# Reading a minibinder interface on a Niallia capsid protein

The target is a putative minor capsid protein from Niallia, or possibly one domain of it. Its site combines an N-terminal loop, rich in lysine, proline and valine, with strands bearing aromatic and charged side chains.

Target sequence: MVKVKPIPKKVLPHSIEYERYSGEGRNGPTYDMAITVNNVRIEPTSEKVVDSNGEQIQLKSKLFIDAVNSAPTVHLKEKSIVHFNGNDYYIQSVAPFYANSSMVHHWELRLI

Starting 65-residue minibinder: NLDYLSDEEIMRRIKDFVYEINGGEIILDDETFEKVLEYFSSLGIPEERILKGFVLLNSYVYSHQ

All structures and binding changes here are computed predictions, not measurements. Each variant is made from the baseline, the best design so far, and compared with it. Replacements are always in the binder, and target residues are marked as such.

## Ile26Met + Phe54Glu + Leu56Val

Problem: Loop residue Ile26 grazes target Val2 and Lys3. In helix 3, Phe54 rests on target Pro8 and Leu56 brushes target Phe64. What happens to binding in this variant?

Solution: It likely drops sharply, and no reliable complex emerges. Putting a charge against a nonpolar proline ring may be costly, though the three effects cannot be separated.

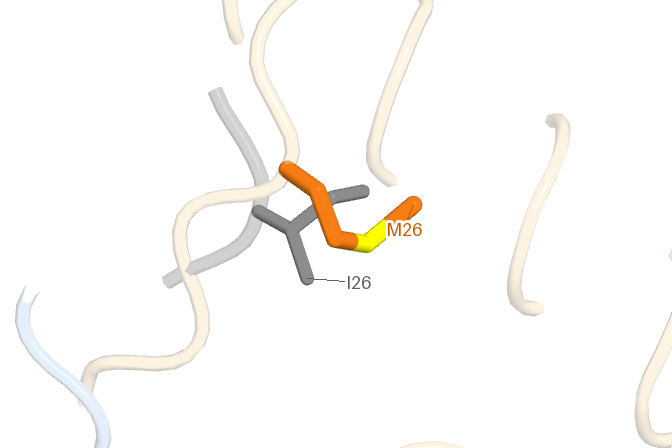
Ile26Met, with no target residue near enough to draw; close-ups show old side chains gray, new ones orange and target residues blue. Each close-up shows one of several predicted models, with close polar atoms joined by dashes; only those that persist from model to model count as bonds in the text.

## Leu37Ala + Glu48Gly

Problem: Leu37 in helix 2 touches target Lys10, while Glu48 in helix 3 forms a salt bridge with target Arg41. What verdict would you give these replacements?

Solution: Unfavourable; predicted binding falls steeply, leaving the binder's placement uncertain. Glycine cannot form the bridge and may loosen the helix, while alanine offers less packing surface.

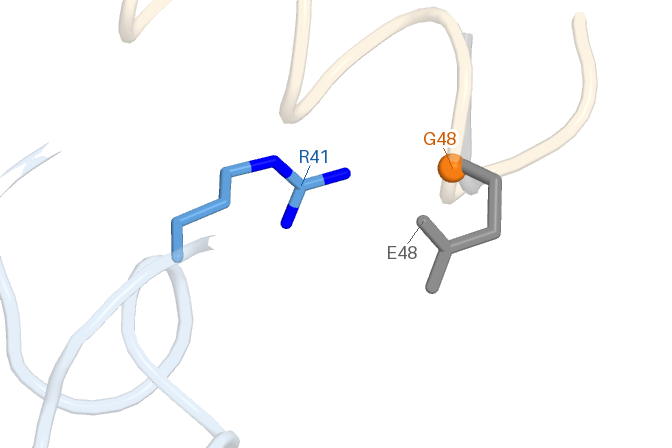
Glu48Gly, overlaid on the baseline pose, with target Arg41.

## Ser59His

Problem: Ser59 in helix 3 lies against target Phe97 and hydrogen-bonds to target His106 and Glu108. Is histidine tolerated without loss of affinity?

Solution: No, much of the predicted affinity is lost, and no dependable pose remains. The larger ring may be hard to seat in this particular baseline, but there are no contacts to confirm that.

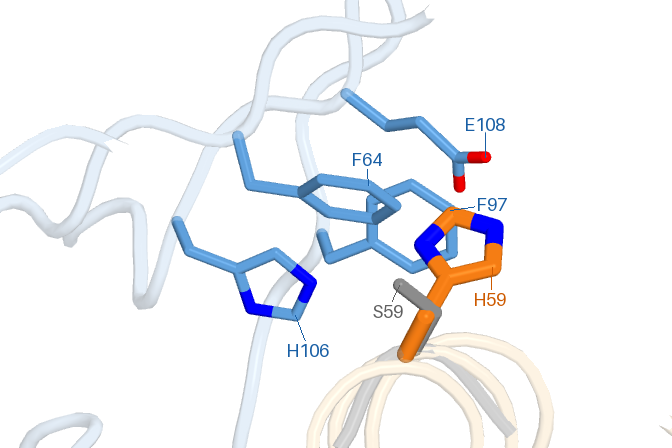
Ser59His, overlaid on the baseline pose, with target Phe64, Phe97, His106 and Glu108.

## Phe33Tyr + Glu38Lys

Problem: In helix 2, Phe33 contacts target Pro8, Lys10 and Val11, while Glu38 has no lasting target partner. Could you say whether this change is favourable?

Solution: Yes, it is predicted to be favourable, and becomes the baseline. Tyr33 keeps target Lys10 and Val11. Binder Glu34 gains a salt bridge to that lysine as Leu37 leaves it, Ile27 reaches target Lys5, and Leu51 meets target Val11. The pair may settle the binder better along the N-terminal loop.

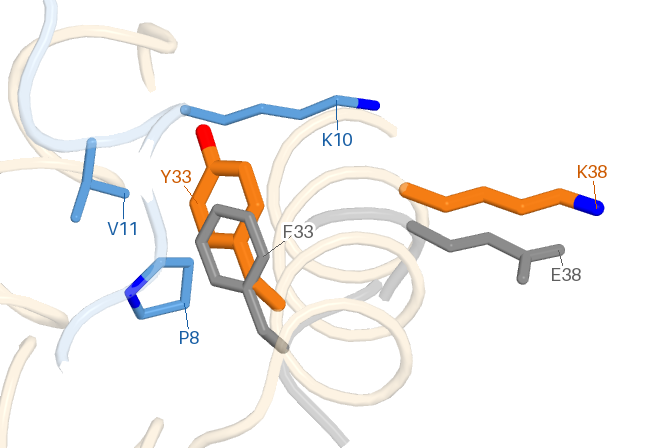
Phe33Tyr + Glu38Lys with target Pro8, Lys10 and Val11.

## Tyr4His + Leu51Ala + Ser59His

Problem: Loop residue Tyr4 makes no persistent target contact, Leu51 in helix 3 touches target Val11, and Ser59 still meets target Phe97, His106 and Glu108. Is this combination deleterious?

Solution: No; it is predicted to be advantageous, and all three replacements carry forward. Ala51 keeps target Val11. His59 retains serine's partners and adds packing against target Phe64 and Glu108, while binder Lys52 gains a salt bridge to target Glu43. Histidine's value evidently depends on context: perhaps the smaller Ala51 or the earlier helix 2 changes let it fit.

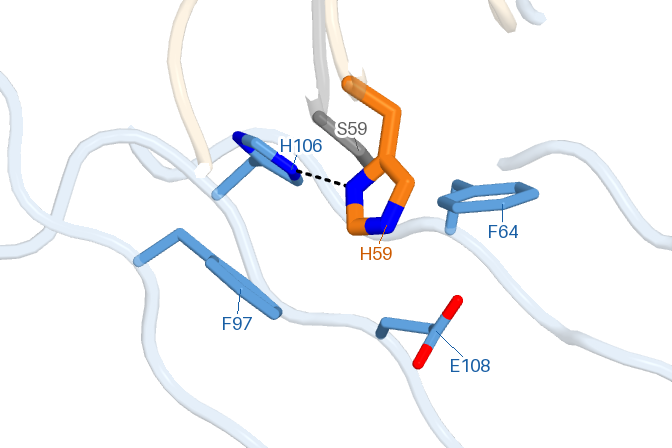
Ser59His with target Phe64, Phe97, His106 and Glu108.

## Ile45Val

Problem: Ile45 sits in a loop with no regular target contact. What happens to binding with valine there?

Solution: It likely stays put, and the baseline keeps isoleucine. Valine finds no partner either, so the lost carbon probably matters little.

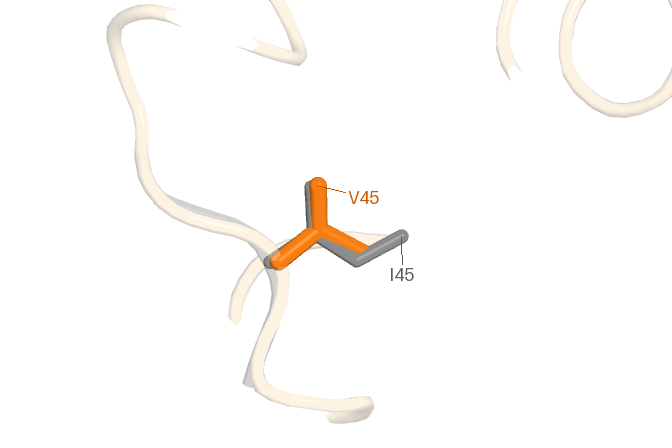
Ile45Val, with no target residue near enough to draw.

## Asp29Glu + Asp30Asn + Tyr33Asn

Problem: Loop residue Asp29 touches target Lys5. In helix 2, Asp30 skims target Pro8 and Lys9, and Tyr33 covers target Lys10 and Val11. What is your verdict?

Solution: Unfavourable; predicted binding drops heavily, with no convincing complex. Losing the aromatic ring is a plausible cause, although the other replacements may contribute.

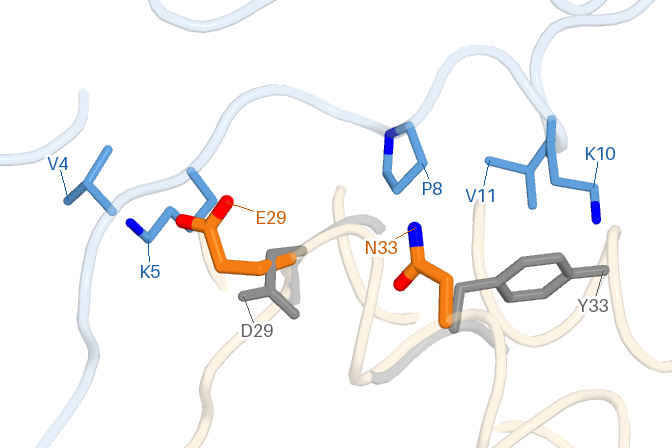
Tyr33Asn + Asp29Glu, overlaid on the baseline pose, with target Val4, Lys5, Pro8, Lys10 and Val11.

## Lys52Arg + Asn58Asp

Problem: In helix 3, Lys52 forms a salt bridge with target Glu43, and Asn58 leans on target Ile7. Is this pair tolerated without loss of affinity?

Solution: No, predicted affinity falls. Arg52 touches target Glu43 without the bridge and approaches target Arg41. Asp58 stays on target Ile7, and binder Asp30 gains target Pro8. Repulsion between the arginines, or a charge beside nonpolar isoleucine, could explain the loss.

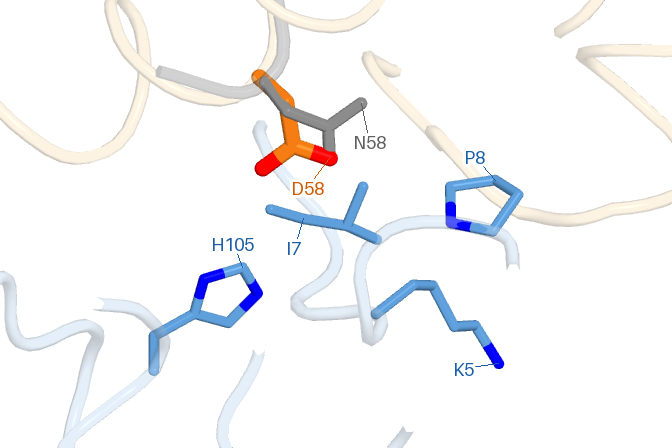
Asn58Asp with target Lys5, Ile7, Pro8 and His105.

## Gly53Ala

Problem: Gly53 lies within helix 3 and has no consistent target partner. Could you say whether alanine is a favourable change?

Solution: Yes, predicted binding improves, and Ala53 joins the baseline. Contacts do not explain this: alanine adds none, and binder Lys52 loses its salt bridge. Alanine favours helices more than glycine does, so it may steady the binding helix.

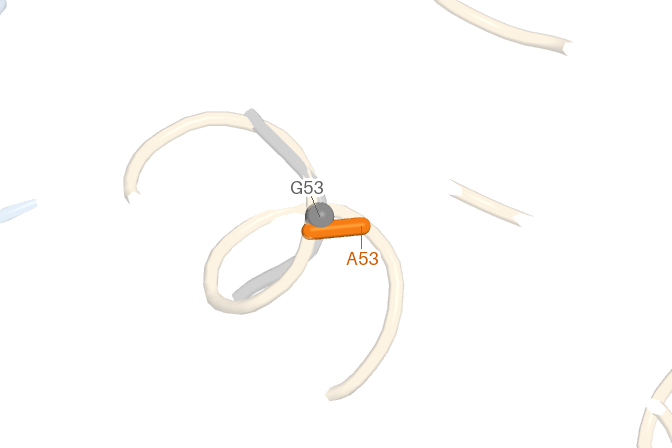
Gly53Ala, with no target residue near enough to draw.

## Glu25Arg + Glu48Asp

Problem: Loop residue Glu25 forms a salt bridge with target Lys3, as Glu48 does with target Arg41. Are these replacements deleterious?

Solution: No, they are predicted to be neutral, and the baseline stands. Arg25 trades its bridge for packing against target Met1. Asp48 keeps its bridge but nears the like-charged target Glu43, which pairs again with binder Lys52. Gains and losses may cancel.

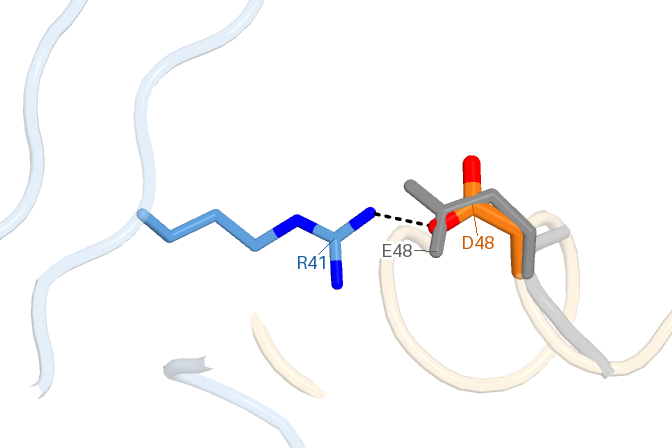
Glu48Asp with target Arg41.

## Leu28Phe + Ala51Val + Tyr62His

Problem: Loop residue Leu28 lightly touches target Lys5, Pro6 and Pro8, and Ala51 meets target Val11. Tyr62 in helix 3 hydrogen-bonds to the backbone of target Lys3 and Lys5 and nestles against target Val4, Ala99 and His105. What happens to binding?

Solution: It likely falls a long way, and the binder has no trustworthy placement. Histidine may be too short for tyrosine's hydrogen bonds, and the two enlarged residues may crowd their surroundings.

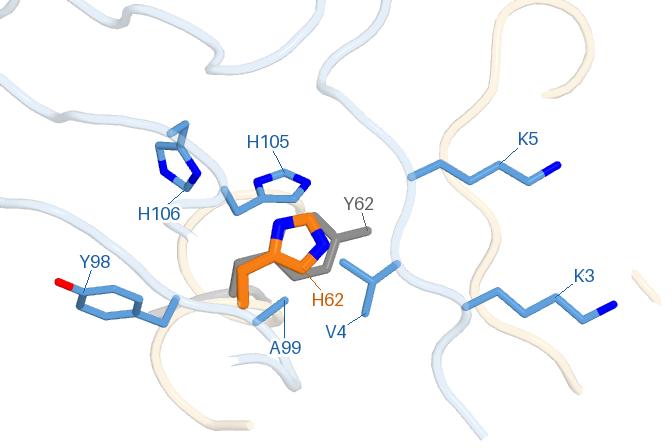
Tyr62His with target Lys3, Val4, Lys5, Tyr98, Ala99, His105 and His106.

## Glu34Asp + His59Tyr

Problem: Glu34 in helix 2 both packs and pairs its charge with target Lys10. His59 engages target Phe64, Phe97, His106 and Glu108. What verdict would you give?

Solution: Unfavourable; modelled binding is far weaker. Asp34 keeps only the salt bridge, and Tyr59 keeps only target Phe97. Tyrosine is probably too long to reproduce histidine's hydrogen bonds, though lost packing at position 34 may also count.

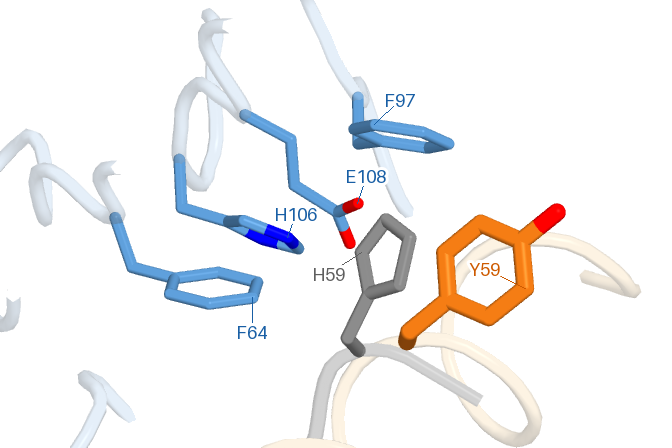
His59Tyr with target Phe64, Phe97, His106 and Glu108.

## Ile26Met + Lys52Glu

Problem: Ile26 now makes backbone-to-backbone hydrogen bonds with target Met1 and Lys3 and touches target Val2. Lys52 lies against target Glu43. Is this variant tolerated without loss of affinity?

Solution: No, the expected loss is large. Met26 preserves its contacts, and binder Gly24 adds a backbone bond to target Met1. However, Glu52 puts a negative charge against target Glu43, making repulsion the likelier cause.

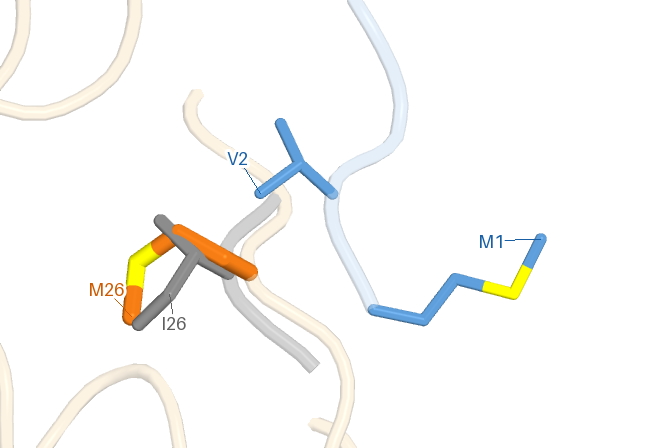
Ile26Met with target Met1 and Val2.

## Glu48Ile + Asn58Gln + Gln65Ile

Problem: Glu48 bridges to target Arg41, Asn58 touches target Ile7, and the terminal Gln65 meets target Ala99. Could you say whether this change is favourable?

Solution: It is predicted to be neither favourable nor harmful, and is not kept. The binder takes a different pose, with Ile48 against target Val11, Arg41, Glu43 and Phe64. Gln58 touches target Val4 and Lys5, hydrogen-bonding to the latter's backbone, while Ile65 disengages. These new contacts may offset the lost salt bridge.

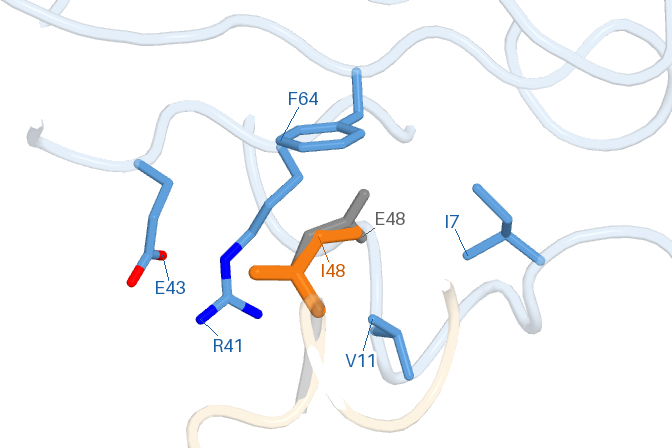
Glu48Ile, with the old binder overlaid on the new pose, beside target Ile7, Val11, Arg41, Glu43 and Phe64.

## Leu28Ile + Phe54Tyr

Problem: Leu28 grazes target Lys5, Pro6 and Pro8, while Phe54 covers target Pro8 and Val11. Is this pair deleterious?

Solution: Yes, it is predicted to be severely so, with no credible bound arrangement. The added hydroxyl may suit this nonpolar patch poorly, or isoleucine's branching may distort the binder's loop.

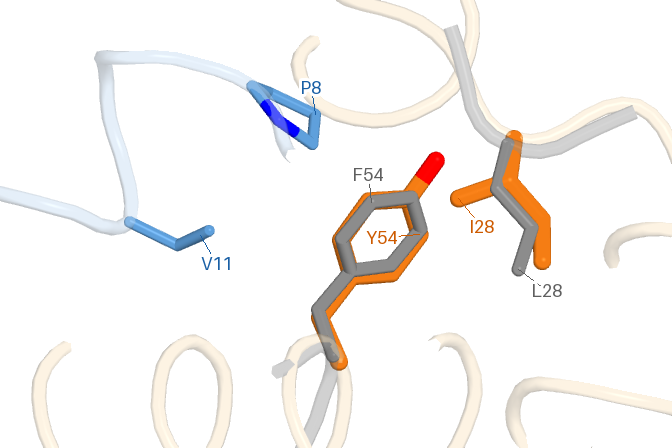
Phe54Tyr + Leu28Ile with target Pro8 and Val11.

## His59Trp + Tyr62Thr

Problem: His59 hydrogen-bonds to target His106 and Glu108, and Tyr62 to the backbone of target Lys3 and Lys5. What happens to binding in this variant?

Solution: It likely goes down greatly. Trp59 touches only target Phe97, and Thr62 meets target Tyr98 and His106. Binder Leu28 gains backbone bonds to target Lys3 and Lys5, but binder Ile27, Glu34 and Phe54 lose some packing. The missing hydrogen bonds at positions 59 and 62 probably outweigh the gain.

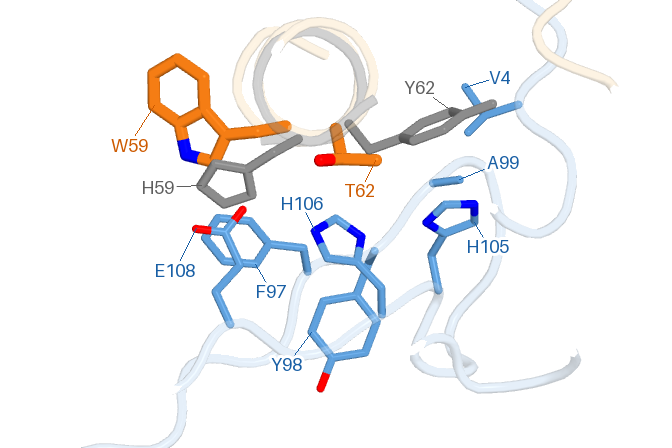
Tyr62Thr + His59Trp with target Val4, Phe97, Tyr98, Ala99, His105, His106 and Glu108.

## Ile26Thr + Val55Ala

Problem: Ile26 bonds through its backbone to target Met1 and Lys3 and touches target Val2. Val55 in helix 3 contacts target Val11, Arg41 and Phe64. What is your verdict?

Solution: Favourable; predicted binding goes up, and both replacements are kept. Thr26 holds the same contacts, while Ala55 retains only target Val11. Contacts alone do not explain the gain; alanine may favour the helix, or threonine may better suit the loop.

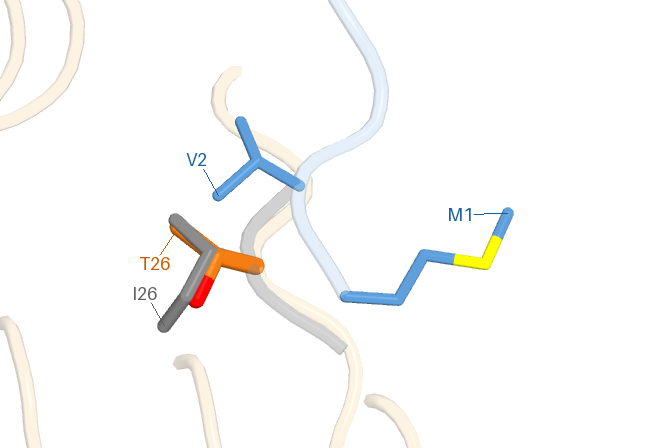
Ile26Thr with target Met1 and Val2.

## What this target wants from a binder

The best design carries Tyr4His + Ile26Thr + Phe33Tyr + Glu38Lys + Leu51Ala + Gly53Ala + Val55Ala + Ser59His. It is predicted to bind far better than the start, through a confidently modelled interface.

Final sequence: NLDHLSDEEIMRRIKDFVYEINGGETILDDETYEKVLKYFSSLGIPEERIAKAFALLNHYVYSHQ

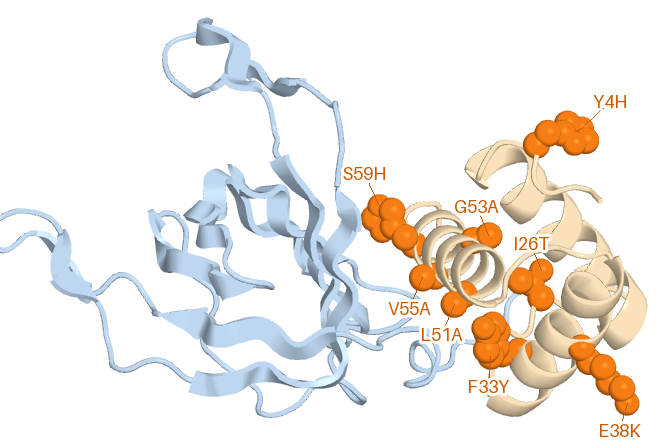
The final complex, with the target pale blue, the binder pale orange and side chains that differ from the start as orange spheres.

Along the target's N-terminal loop, the predictions favour backbone pairing at binder position 26, Tyr33 and Glu34 against target Lys10, and nonpolar Phe54 over target Pro8 and Val11. Binder Tyr62 supplies both packing and hydrogen bonds to that loop's backbone.

Over the strands, they favour binder His59 bonded to target His106 and Glu108, provided the surrounding sequence accommodates it. Binder Glu48 and Lys52 complement target Arg41 and Glu43, although position 48 also accepts aspartate or isoleucine in combination with other replacements. Alanines at binder positions 51, 53 and 55 all appear in improved variants, but only Ala53 is tested alone.

The predictions argue against glutamate at binder position 52, glycine at 48, polar groups at 54, rings larger than histidine at 59, and smaller side chains at 33 or 62. Each of these warnings is inferred from variants with several replacements.